Designing a nanobody against the nickel metallochaperone HypA

This site on HypA, a hydrogenase maturation nickel metallochaperone from Atribacterota, sets aromatic and aliphatic side chains among charged ones, many of them acidic. A binder has to cover the greasy surface without stranding those charges away from water or a partner.

The target sequence is: MHELRLVREVFEDLLRRGEAEGLQRITRVYLRMGDFTEIDPEVLRYFFTEESRGTILEGAELVIEHSPLRELRLLSFEGE

The starting nanobody is: QVQLQESGGGLVQPGGSLRLSCAASGSDVEFKLMGWYRQPPGKQREWVATIFNKGSTDYADSVKGRFAISRDNAKNTVYLQMNDLKPEDTAVYYCNAVGDGVNSWGQGTQVTVSS

A model of the two together, with the target as the first chain:
Amino acid sequence: MHELRLVREVFEDLLRRGEAEGLQRITRVYLRMGDFTEIDPEVLRYFFTEESRGTILEGAELVIEHSPLRELRLLSFEGE
Amino acid sequence: QVQLQESGGGLVQPGGSLRLSCAASGSDVEFKLMGWYRQPPGKQREWVATIFNKGSTDYADSVKGRFAISRDNAKNTVYLQMNDLKPEDTAVYYCNAVGDGVNSWGQGTQVTVSS
Repeated sequence: MHELRLVREVFEDLLRRGEAEGLQRITRVYLRMGDFTEIDPEVLRYFFTEESRGTILEGAELVIEHSPLRELRLLSFEGE
Repeated sequence: QVQLQESGGGLVQPGGSLRLSCAASGSDVEFKLMGWYRQPPGKQREWVATIFNKGSTDYADSVKGRFAISRDNAKNTVYLQMNDLKPEDTAVYYCNAVGDGVNSWGQGTQVTVSS
């Protein structure tokens, strides 16, 4: 199971959406995350930080709420 | 505080092999993951491989089938076996460990693949 692929997919979706809206930066990202085997909010924040370097997502605050489902889901985002 | 020390880098011919090691010291923290990144000359740092504390691994496409990451939890050490090395693998390789509020990086070890 490649749980890191879920993280990369959310990251790529955010970049596409932010660029499509013409944002110069994304400042906050709202996510819903369930229980996984290898990833948790700390690991998610780590990989997100590393992937975001040099992109409009660099420095964005991740607001993560818990889900009773095994999912990683983008709820909304804010930018300028 | 956690300190990471890489070793095993060097000069090798194309098609050769190297084994990198990274030892963690200074804490009894059990990391959730350890991994390797690399920075080629004149390029940004890029992810290479990750191993989670439960043993699951993941690799960048450019190294799949050639590199193997492994971990010795008793020694808090991660290894990167690098086979069939190519000139594009030339980079400074950095070890990273993450878990329980720790995100530590090593100082790097140079790998040069050249005839």

Every structure and every rise or fall in binding described here is computed, and none has been checked by experiment. Each round makes two swaps in the incumbent, the best design so far. Residues belong to the binder unless identified as the target's.

1. S56V with D58N scores far below the starting design. In CDR2, S56 only grazes target E38, while D58 lies against target L4 and forms a salt bridge with target R8. Asparagine gives up that charge, a plausible cost, but the variant cannot be placed reliably on the target, so its new contacts are unknown.

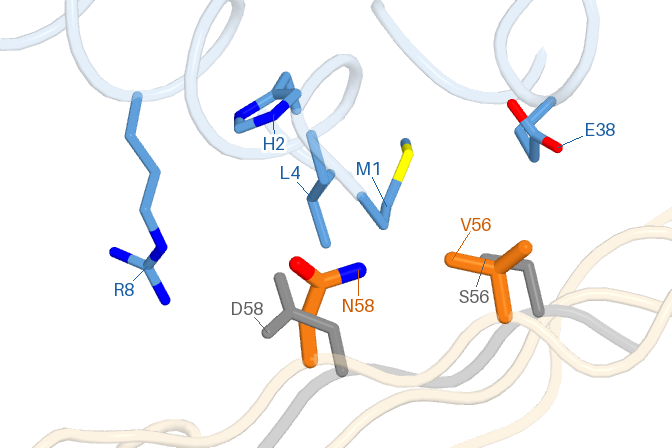
D58N and S56V near target M1, L4, R8 and E38, with old side chains gray, new ones orange and target residues blue. Only one of the repeated predictions is pictured each time, with dashes for its possible hydrogen bonds; some don't hold up in repeat predictions, and the text doesn't count them.

2. With F52W and S56L, predicted affinity is much lower. F52 nestles against target L4, E38 and F47, where the larger tryptophan may not fit. No dependable binding mode emerges to show whether the ring or the leucine is responsible.

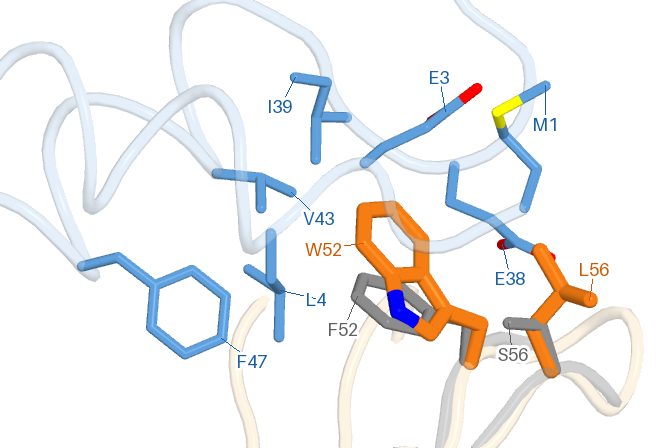
F52W and S56L, overlaid on the incumbent's pose, near target L4, E38 and F47.

3. S56L paired with V98T also scores far below the incumbent. V98, in CDR3, rests on target Y46. Threonine has a similar shape but would bring a hydroxyl to that nonpolar contact. The variant's placement is uncertain, and leucine, present in the previous round too, may share the blame.

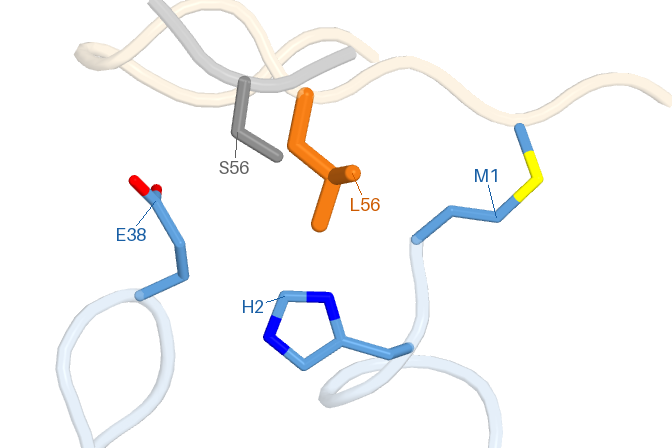
S56L near target M1, H2 and E38.

4. K32L and T50L give a far lower predicted affinity. K32, in CDR1, forms salt bridges with target D40 and E42, and T50 touches target F47. No convincing complex is found, but leucine at 32 would leave both carboxylates without their positive partner, and leucine at 50 could crowd the target's ring.

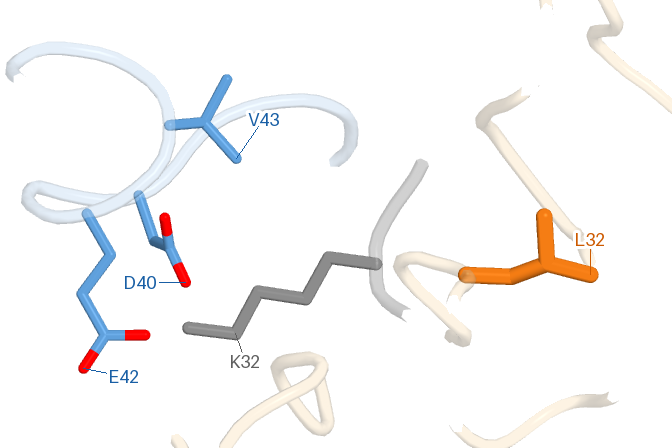
K32L beside target D40, E42 and V43.

5. The variant carrying L33N and D100N scores far below the incumbent. L33 covers the hydrophobic patch of target V43, Y46 and F47. D100 makes a backbone hydrogen bond to target E42 while holding a like charge close to it. The variant has no clear docking position, and any relief of that repulsion is probably outweighed by putting an amide on the greasy patch.

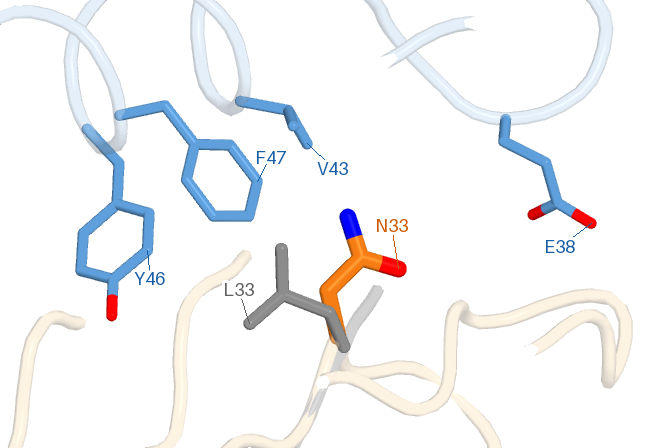
L33N, overlaid on the incumbent's pose, near target V43, Y46 and F47.

6. Predicted affinity is much lower after S56D and G99A. The original residues merely brush target E38 and E42, respectively, and the new ones cannot be located with confidence. Aspartate might be repelled by target E38, and alanine might restrict a CDR3 backbone that relies on glycine's flexibility.

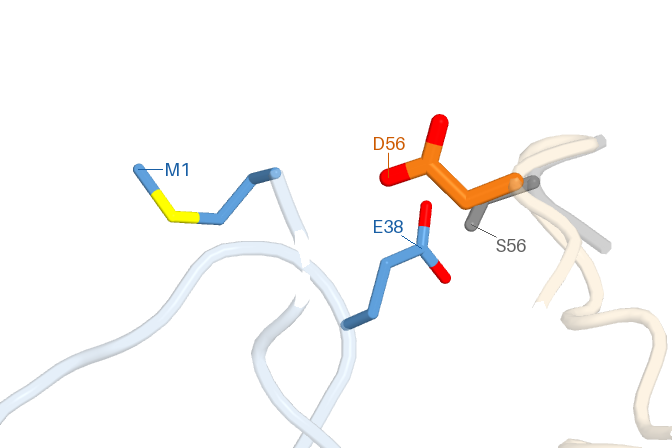
S56D beside target M1 and E38.

7. F52V and N53R together score far below the starting design, which remains the incumbent. N53 sits just within reach of target E38, so arginine could in principle pair with that acid, but no trustworthy complex results. Valine is probably too short to replace the ring's contacts with target L4, E38 and F47.

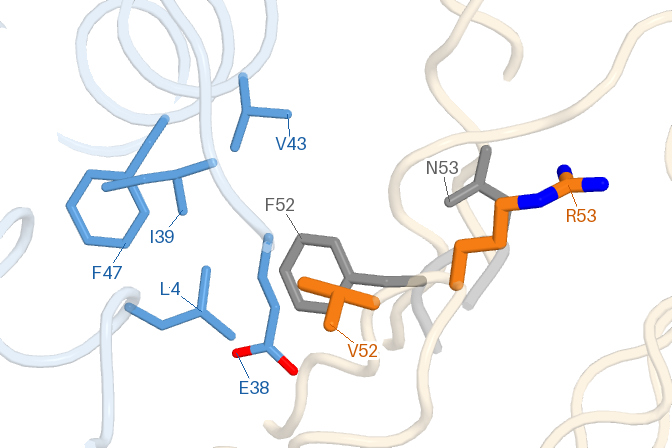
F52V and N53R near target L4, E38 and F47.

8. With T57I and V98F, predicted affinity is higher, and both swaps are carried forward. Valine reached only target Y46, whereas phenylalanine spreads across target E42, V43 and Y46, plausibly burying more of the helix. T57 skimmed target H2, and I57 has no lasting contact. Nearby, K54 gains a hydrogen bond to the backbone of target T37, and S56 a backbone hydrogen bond to target E38, while K32 and Y37 lose their packing against target D40 and Y46, respectively. The ring is the more obvious explanation, but isoleucine may help by settling CDR2.

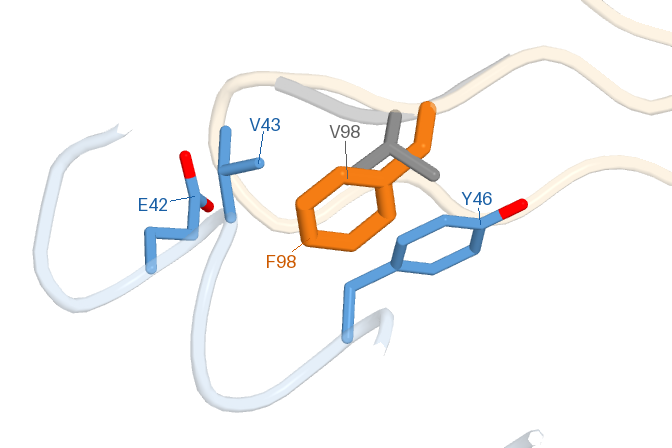
V98F beside target E42, V43 and Y46.

9. L33H with F52Y scores far below the new incumbent. L33 lies on target V43, Y46 and F47, and F52 on target L4, E38, I39 and F47. Both swaps add polarity to largely hydrophobic contacts, and this round, which yields no reliable structure, cannot separate their effects.

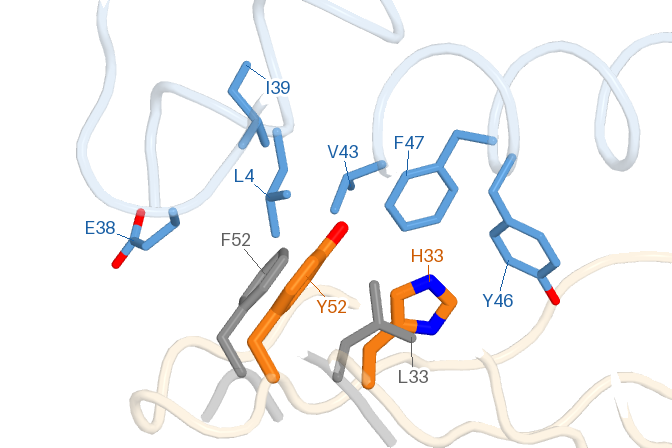
F52Y and L33H near target L4, E38, V43, Y46 and F47.

10. F52Y with N53A scores above the incumbent and replaces it. Tyrosine keeps target E38 and F47 but trades target L4 and I39 for target M1. D58 now also presses against that methionine and hydrogen-bonds to its backbone. A53, like the asparagine before it, hardly reaches target E38. Closer engagement of the target's N-terminus may explain the gain, though neither swap is tested alone. Since tyrosine is accepted here, histidine becomes the likelier culprit in round 9.

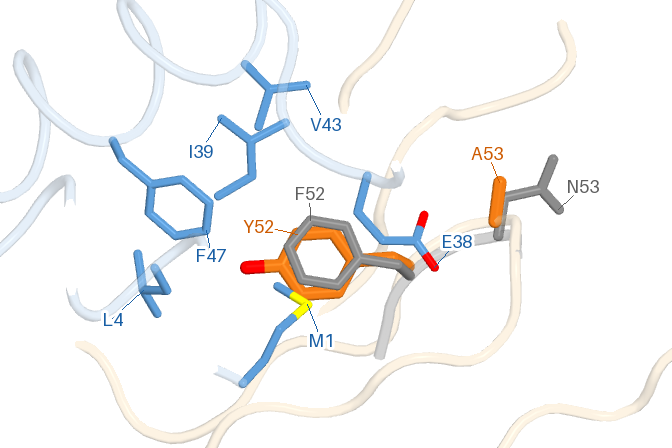
F52Y and N53A near target M1, L4, E38, I39 and F47.

11. S56R and G101D leave predicted affinity far lower. By now S56 touches target M1 and holds target E38 through both backbone and side-chain hydrogen bonds. Arginine still leans on that glutamate but bonds instead to target H2 and the backbone of target M1, while Y52 and D58 lose their hold on the methionine. D101 keeps glycine's backbone hydrogen bond to target E42 but sets a negative charge beside it, and K64 ends up near the similarly charged target R5. Disturbed CDR2 contacts and repulsion may both contribute.

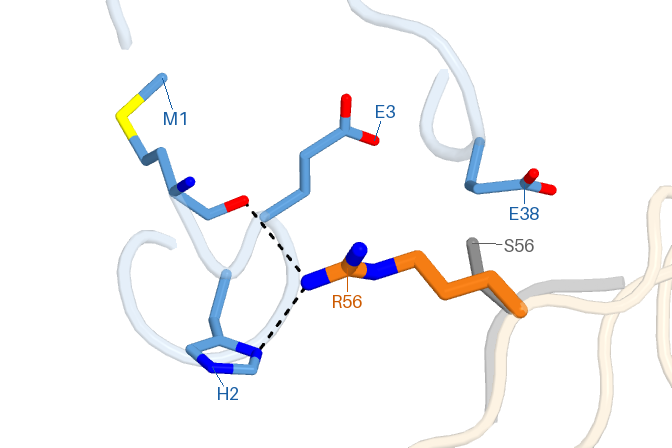
S56R near target M1, H2 and E38.

12. L33I and F98W score far below the incumbent. Both preserve hydrophobic character, yet the variant finds no well-defined seat. Isoleucine branches closer to the backbone than the leucine lying on target V43, Y46 and F47, and tryptophan is bulkier than the ring against target E42 and Y46. Shape appears to matter at one or both positions.

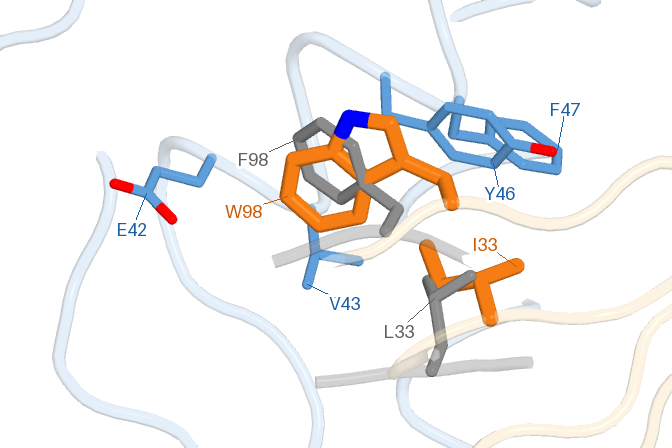
F98W and L33I beside target E42, V43, Y46 and F47.

13. For L33R with K54Y, predicted affinity is much lower. K54 rests against target E38 and makes a backbone hydrogen bond to it. The new contacts are unresolved, but the swaps would remove a positive charge near that acid and add one over target V43, Y46 and F47, where burial should be costly.

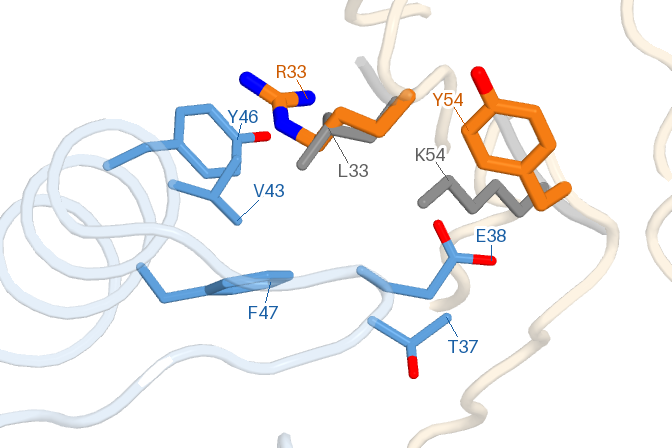
L33R and K54Y, overlaid on the incumbent's pose, near target T37, E38, V43, Y46 and F47.

14. The N96G and G99L variant scores far below the incumbent. N96 both touches and hydrogen-bonds to target Y46, and glycine has no side chain for either job. Leucine adds bulk where G99 lightly meets target E42. Either could explain the drop, and there is no credible model of the complex to inspect.

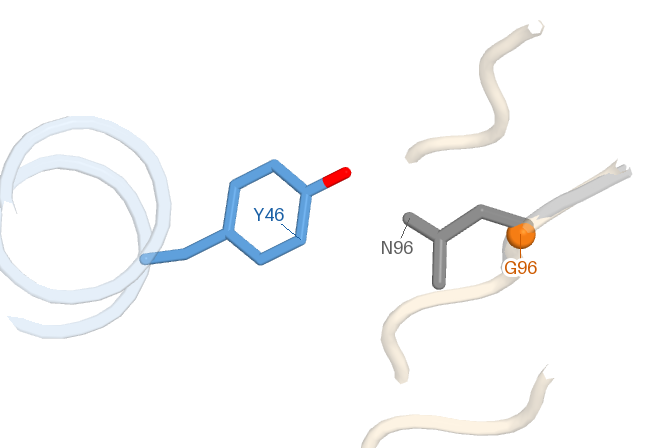
N96G, overlaid on the incumbent's pose, beside target Y46.

15. G55M with F98L gives a lower predicted affinity. G55 makes a backbone hydrogen bond to target E38; methionine keeps no steady contact, and S56 loses its own backbone bond to that glutamate. L98 still meets target E42 and Y46 and adds target V43. The contacts therefore point toward the lost glycine, although losing the aromatic ring may also count.

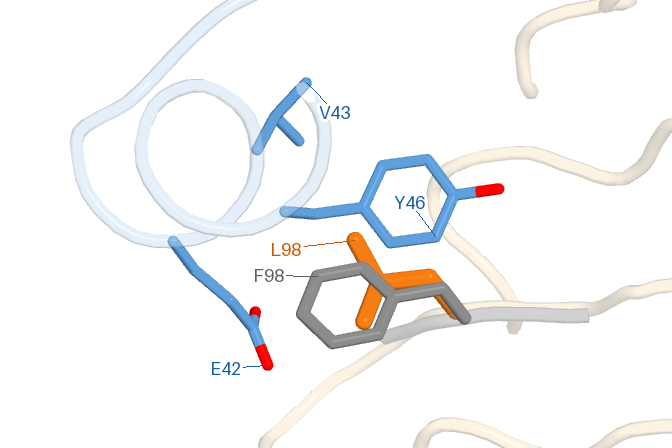
F98L beside target E42, V43 and Y46.

16. Y52F and F98V, both returns to starting residues, score below the incumbent. F52 exchanges target M1 for target L4, and D58 leaves the methionine and regains its salt bridge with target R8. V98 retains target Y46 but loses target E42. Because I57 and A53 stay in place, this supports Y52 and F98 as a pair without dividing the credit.

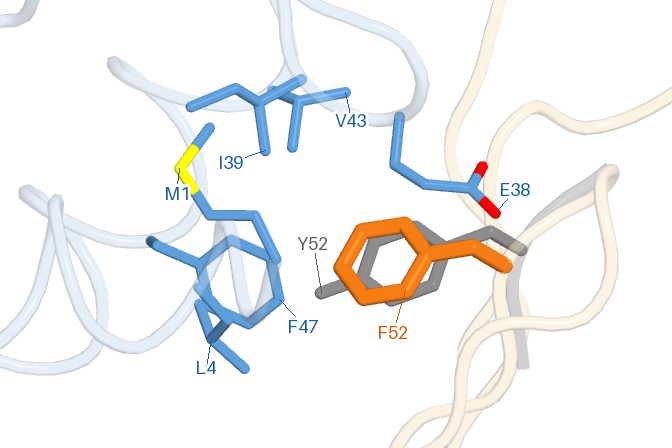
Y52F near target M1, L4, E38 and F47.

17. Predicted affinity is lower with S56G and F98V. Glycine preserves the backbone hydrogen bond to target E38 but loses serine's side-chain bond and its packing against target M1 and E38. Valine again reaches only target Y46. Added contacts of K32 with target E42 and of K54 with target T37 apparently do not compensate.

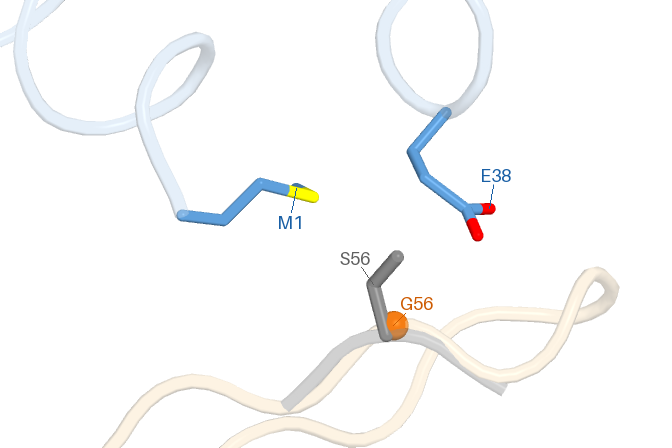
S56G beside target M1 and E38.

18. F98V combined with N103F scores far below the incumbent. F98 and N103 both lie against target Y46, and moving the ring from 98 to 103 leaves the binding geometry uncertain. The drop exceeds those in the other rounds containing F98V, suggesting that phenylalanine at 103 brings a penalty of its own.

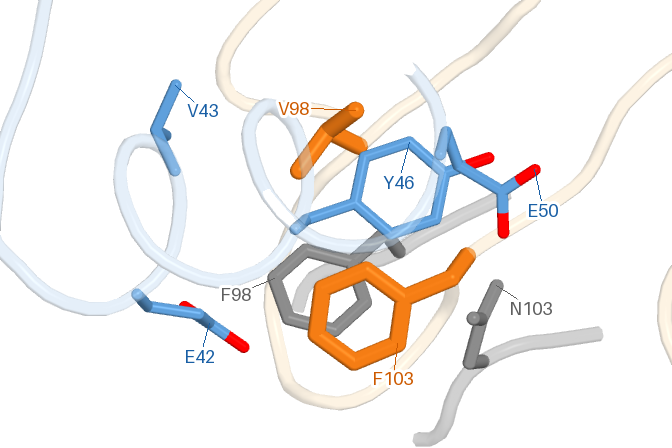
F98V and N103F near target E42, V43, Y46 and E50.

The best design overall comes from round 10 and carries F52Y, N53A, T57I and V98F. Its predicted affinity is far higher than the starting nanobody's, and its interface is modelled with moderate confidence.

Its sequence is: QVQLQESGGGLVQPGGSLRLSCAASGSDVEFKLMGWYRQPPGKQREWVATIYAKGSIDYADSVKGRFAISRDNAKNTVYLQMNDLKPEDTAVYYCNAFGDGVNSWGQGTQVTVSS

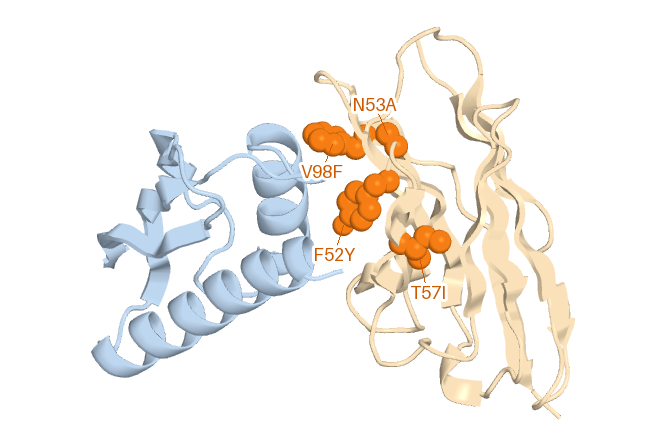
The whole final complex, with the target pale blue, the binder pale orange and side chains that differ from the start as orange spheres.

On this target, the predictions favor closely fitted hydrophobic cover for target V43, Y46 and F47: leucine at 33, phenylalanine at 98 and tyrosine at 52, which also reaches target M1 alongside D58. Around that core they favor polar partners. K32 pairs with target D40 and E42, R45 pairs with target E50, and Y37 and N96 hydrogen-bond to target Y46. K54, G55 and S56 hold target E38 largely through backbone bonds, an arrangement that seems best served by glycine at 55 and serine at 56.

Since every round pairs two swaps, warnings about single positions remain inferences. The predictions disfavor replacing L33, even with isoleucine, and every replacement tried for S56. They also argue against tryptophan or smaller aliphatic side chains at 52 and 98, removing the charge at 32, and adding acids beside target E38 or E42.